Target, a cytoplasmic protein or possibly one domain of it: MKDYMENVLPLGSVVRVNFDEKVEYVITTRGVLLDDETFYDYGGVLHPVGLTAESYKLFNHSDIVEVKFEGYKNKIETQFAAKFKVWRNEFVEKVIEKNKEEKEEQLVEG

Starting binder, a nanobody of 126 residues: QVQLQESGGGLVQAGGSLRLSCAASGGTSSIVIMAWFRQAPGKAREFAAGIRWKGGKTDYEDSVKGRFTISRDNAKNTMYLQMNSLKPEDTAVYYCAAATVFYFGAGTLEGSYDYWGKGTQVTVSS

The site combined target strands and loops from T29 to E37 with a helical face that included F80, K83, F84, W87 and E90. In the binder's CDR3, F102 and F104 made backbone hydrogen bonds to target L33 and G31, respectively, and both rings rested on target W87. CDR1 lay against target L33 to D35, while R52 and K57 of CDR2 formed salt bridges with target E90. Numbering is sequential along each chain and follows no antibody scheme. All structures and binding changes were computed, and none was checked by experiment.

Our model estimated that K54Y, in CDR2, greatly diminished binding relative to the starting design. The lysine had rested against target D36, in an acidic stretch that should suit a flexible, positive side chain. Tyrosine removed that charge and added a rigid ring, either of which may have been costly. The mutant could not be placed reliably on the target and was dropped.

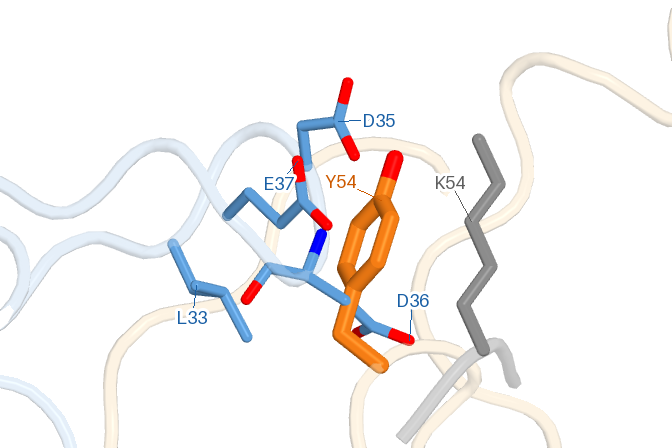
K54Y laid onto the earlier pose near target L33, D35, D36 and E37, with the old side chain gray, the new one orange and target residues blue. Throughout, dashed lines are the polar contacts of just the one model drawn; a bond that most other predictions lack is treated as absent in the text.

The G55S/F102Y/S112A mutant was expected to bind more avidly than the starting design. Binder Y102 kept the backbone hydrogen bond to target L33 and the packing against target L33 and W87, so the site appeared to have room for a hydroxyl. Binder positions 55 and 112 made no lasting contact before or after. The contacts did not explain the gain, and all three mutations were carried forward together.

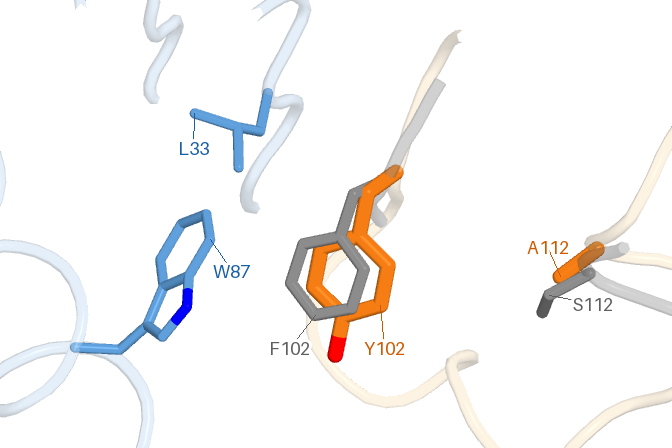
F102Y and S112A, with target L33 and W87.

When we introduced K54R/Y103F, the prediction was much looser binding than for the best design so far. Binder K54 had only grazed target D35 and D36, while binder Y103 had lain against target T29 and V32. Both mutations were conservative, keeping a charge and a ring, yet no dependable complex emerged. The larger arginine head group could not be separated from the missing hydroxyl as a cause, and neither mutation was kept.

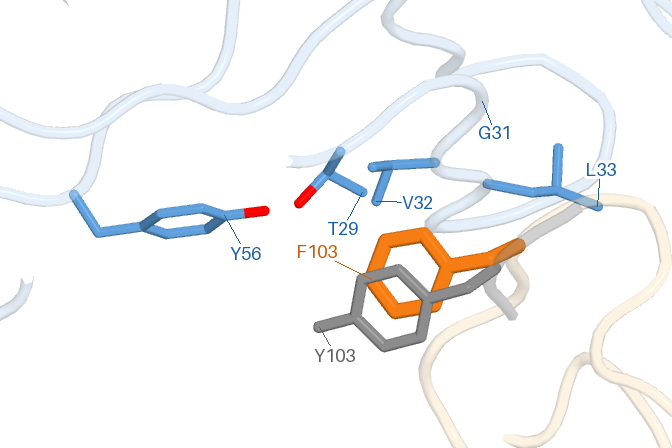
Y103F laid onto the earlier pose, with target T29, G31, V32, L33 and Y56.

V101I/Y102R in the binder, compared with the best design so far, produced far looser predicted binding. Binder V101 had packed against target L34, and the Y102 ring against target L33 and W87. The mutant's position on the target was uncertain. A charged arginine plausibly suited this hydrophobic patch poorly, though the extra bulk of isoleucine may also have mattered. The pair was discarded.

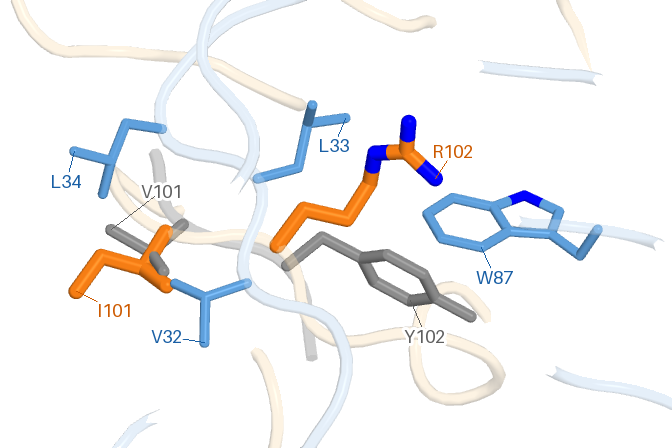
V101I and Y102R, with target V32, L33, L34 and W87.

Modelled binding by the V32I/Y102R mutant trailed far behind that of the best design so far. Binder V32, in CDR1, had sat against target L33, L34 and D35, and Y102 had covered target L33 and W87. Again there was no trustworthy pose, and the pair was dropped. The shared arginine became the likelier culprit, although it was never tested alone.

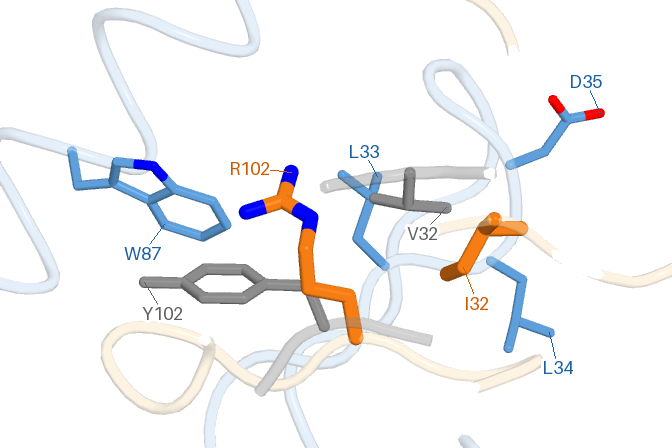
V32I and Y102R, with target L33, L34, D35 and W87.

The predicted grip of the S30H/R52F mutant tightened relative to the best design so far. Binder S30 had made no steady contact, whereas H30 reached target D35, packing against it and forming a hydrogen bond. Binder position 52 gave up its salt bridge with target E90 and its contact with target F91, and the new phenylalanine settled on target L33. Binder K57 also lost its packing against target E90.

A new polar contact and more cover for a hydrophobic leucine may together have outweighed the salt bridge, since exposed charge pairs often contribute little in water. Both mutations were carried forward, with their separate shares unknown.

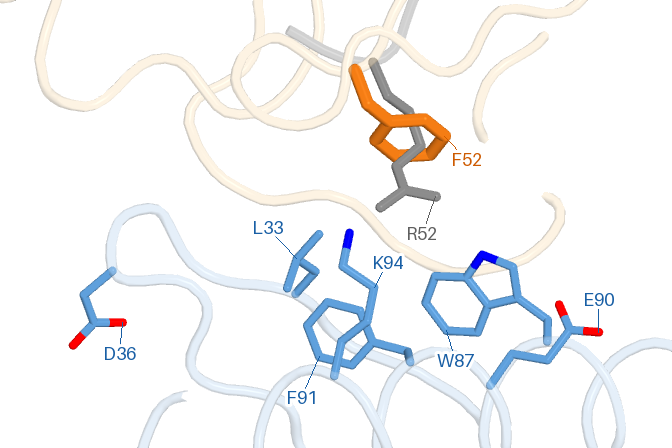
R52F, with target L33, D36, W87, E90, F91 and K94.

Our model estimated that Y102L/F104L sharply diminished binding compared with the best design so far. Binder Y102 had covered target L33 and W87, and binder F104 had nestled among target G31, F80, K83, F84 and W87. Leucine is also hydrophobic and offers the same backbone groups, but the mutant had no convincing placement and was set aside. This suggested that at least one position needed the size or flatness of a ring.

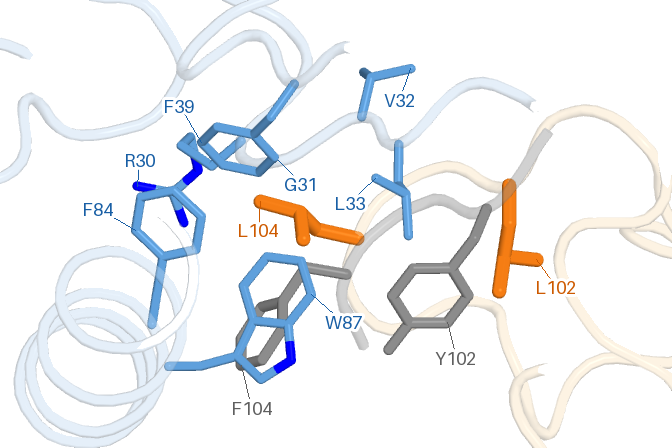
Y102L and F104L laid onto the earlier pose, with target residues including G31, L33, F84 and W87.

The V32Y mutant was expected to bind far less avidly than the best design so far. The binder's compact valine had fitted against target L33, L34 and D35, and a tyrosine probably needed more room than was available there. No reliable pose was obtained to confirm that crowding, and the valine stayed.

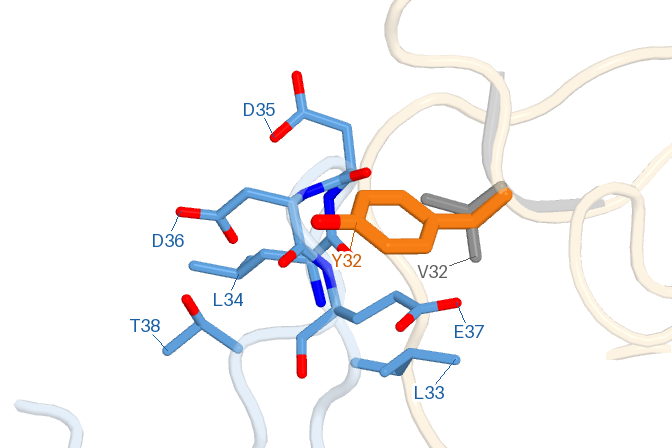
V32Y laid onto the earlier pose, beside target residues L33 through T38.

When we introduced K57Y, the prediction was tighter binding than for the best design so far. By this point binder K57 no longer paired with target E90 and only brushed target W87. The tyrosine packed against target F91, and binder F52 gained contact with that same residue. An underused charge thus seemed to have been exchanged for a small aromatic cluster between CDR2 and the target helix. K57Y was carried forward.

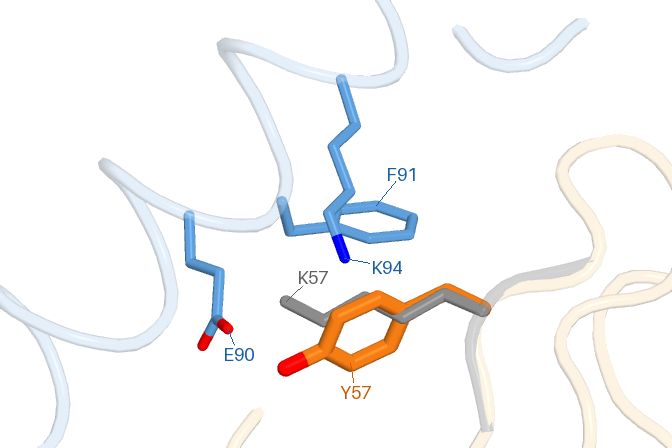
K57Y, with the old binder laid onto the new pose near target E90, F91 and K94.

H30S/S55G/Y57K in the binder, compared with the best design so far, produced looser predicted binding. S30 still touched target D35 but lacked the histidine's hydrogen bond, and G55 lost the serine's glancing contacts with target E37, F91, V95 and K98. Binder position 57 traded packing against target F91 for a salt bridge with target E90, while binder K54 lost a hydrogen bond to the backbone of target D35. The restored salt bridge apparently could not cover these losses, and the reversions were not kept.

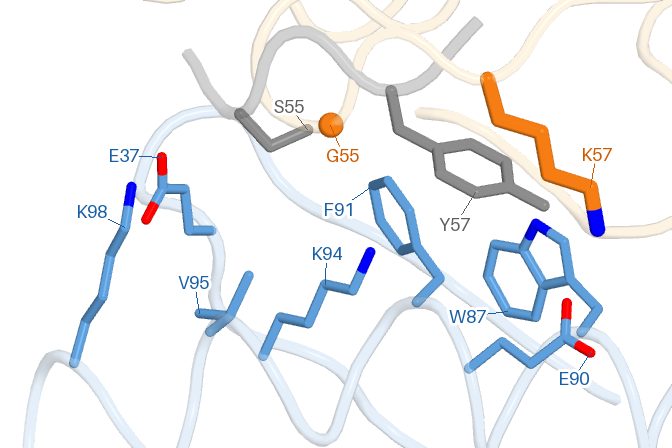
Y57K and S55G, with target residues including E37, E90, F91, V95 and K98.

Computed binding by the H30S/T108G mutant trailed that of the best design so far. The serine lost both the hydrogen bond and the packing with target D35, while position 108 in CDR3 had no steady contact in either form. The lost CDR1 contact may have contributed, but glycine could also have made CDR3 more flexible. Neither mutation was retained.

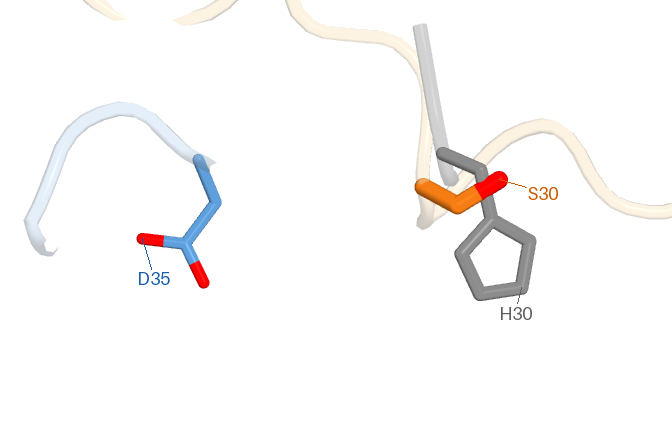
H30S, from the H30S/T108G mutant, beside target D35.

The predicted grip of the H30S/E110P mutant neither tightened nor loosened appreciably, and the best design so far stayed in place. Binder S30 only skimmed target D35, without the hydrogen bond, and binder position 110 made no lasting contact as either glutamate or proline. Either the histidine mattered only modestly, or proline made up for its loss, perhaps by stiffening CDR3. The contacts could not distinguish these readings.

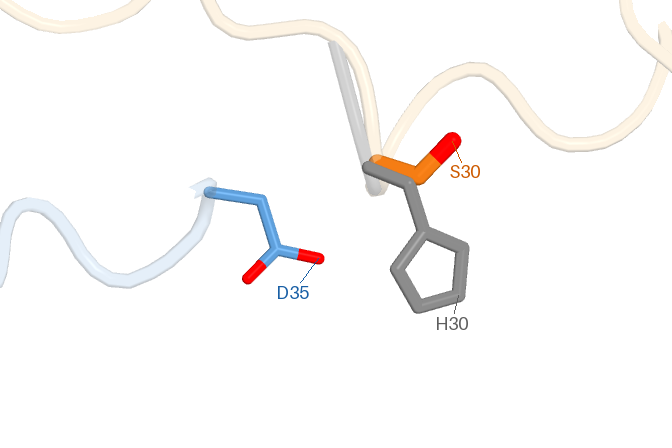
H30S, from the H30S/E110P mutant, beside target D35.

Our model estimated that Y103V left binding about level with the best design so far. The binder's tyrosine had rested on target T29 and V32, and valine kept only the T29 contact. An aromatic ring therefore seemed dispensable here, with a smaller branched side chain supplying enough packing against the strand. With no clear gain, the tyrosine was kept.

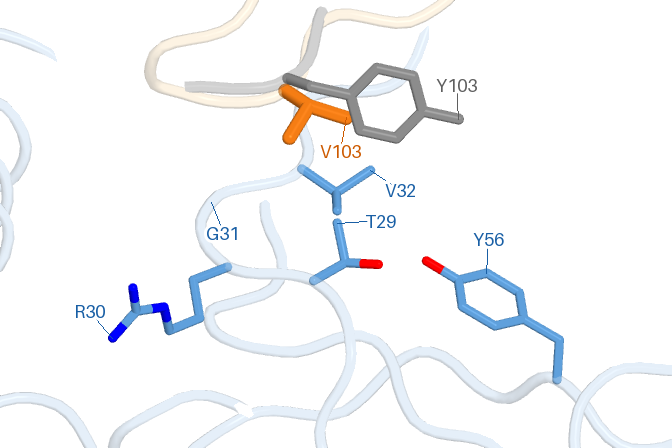
Y103V, with target T29, R30, G31, V32 and Y56.

The F104Y mutant was expected to bind less avidly than the best design so far. Tyrosine preserved the backbone hydrogen bond to target G31 and the packing against target G31, F80, F84 and W87, but lost contact with target K83. In this largely aromatic pocket, the hydroxyl may have been costly to bury or may have nudged the ring aside. Phenylalanine was retained.

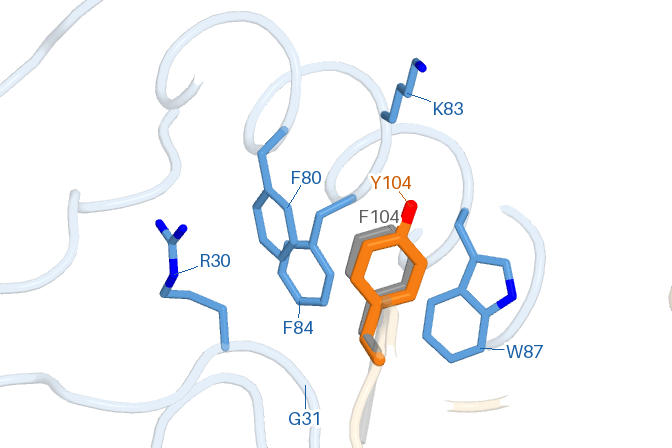
F104Y, with target R30, G31, F80, K83, F84 and W87.

When we introduced Y103A, the prediction was much looser binding than for the best design so far. Packing against target T29 and V32 gave way to faint contacts along target T29 to V32. Binder F104 gained a backbone hydrogen bond to target R30, which evidently did not compensate. Since valine had been tolerated, position 103 seemed to need more bulk than a methyl group, or a residue more inclined to an extended backbone. The alanine was dropped.

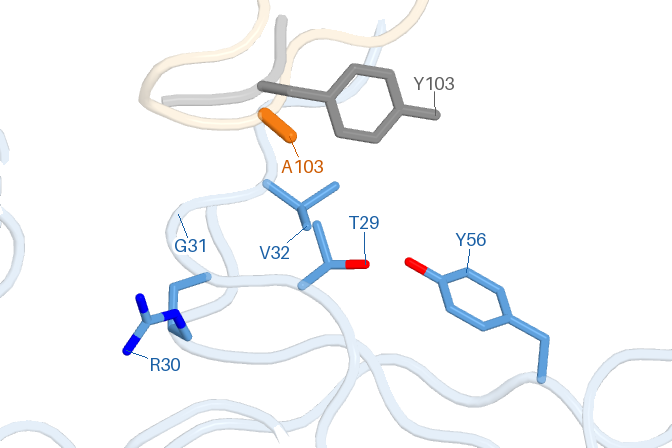
Y103A, with target T29, R30, G31, V32 and Y56.

F52R/Y102R in the binder, compared with the best design so far, produced far looser modelled binding. Both rings had lain on target L33, with F52 also reaching target F91 and Y102 reaching target W87. The mutant could not be positioned with confidence and was discarded. Earlier designs had accommodated R52, so suspicion again fell mainly on R102, though placing both charges by the same leucine may have added to the cost.

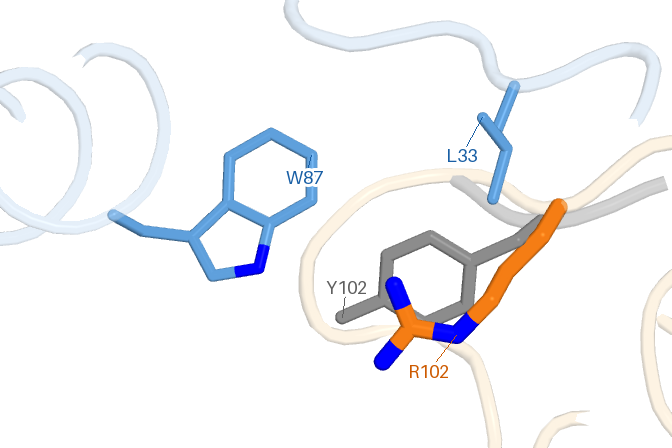
Y102R, with target L33 and W87.

Predicted binding by the F52L mutant resembled that of the best design so far. Leucine stayed on target L33 and touched target W87 in place of F91. Elsewhere, binder V32 lost contact with target L34, and binder Y57 with target F91. The contacts did not explain why these losses cost so little, but position 52 seemed to accept aliphatic as well as aromatic packing. F52 was kept.

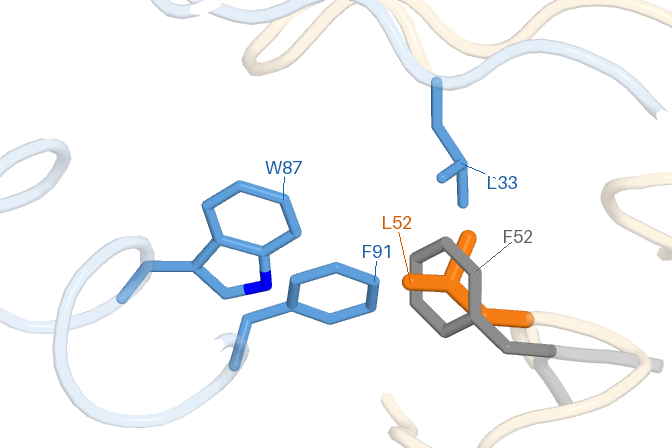
F52L, with target L33, W87 and F91.

The best design overall carried S30H/R52F/G55S/K57Y/F102Y/S112A. It was predicted to bind far better than the starting nanobody, and its interface was modelled with confidence.

Final binder: QVQLQESGGGLVQAGGSLRLSCAASGGTSHIVIMAWFRQAPGKAREFAAGIFWKSGYTDYEDSVKGRFTISRDNAKNTMYLQMNSLKPEDTAVYYCAAATVYYFGAGTLEGAYDYWGKGTQVTVSS

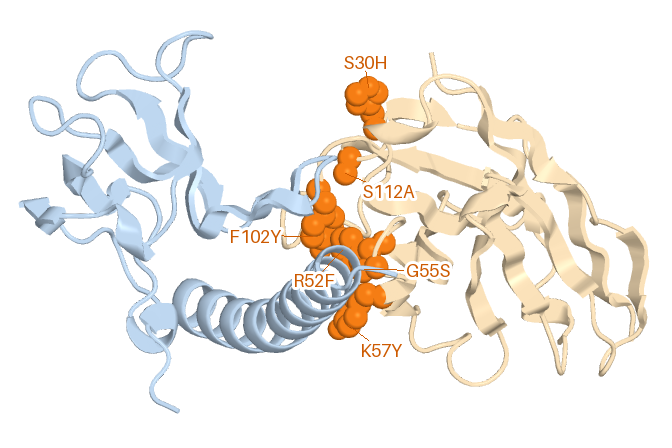
The whole final complex, with the target pale blue, the binder pale orange and the side chains that differ from the start as orange spheres.

The predictions favored a CDR3 that paired its backbone with target G31 and L33 and covered the neighboring hydrophobic surface. Binder position 104 did best with phenylalanine, position 102 accepted tyrosine or phenylalanine, and position 103 accepted tyrosine or valine. In CDR2, they favored phenylalanine or leucine at 52 against target L33, and tyrosine at 57 near target F91, over the charged residues that had paired with target E90. Compact valines at binder positions 32 and 101 suited the surface around target L34. Binder K54 and H30 supplied hydrogen bonds to target D35, although the evidence for needing histidine was mixed.

The predictions argued against tyrosine at binder positions 32, 54 and 104, and against alanine at 103. From combined mutants only, they also argued against arginine at 102, the K54R/Y103F pair, and replacing the rings at both 102 and 104 with leucine.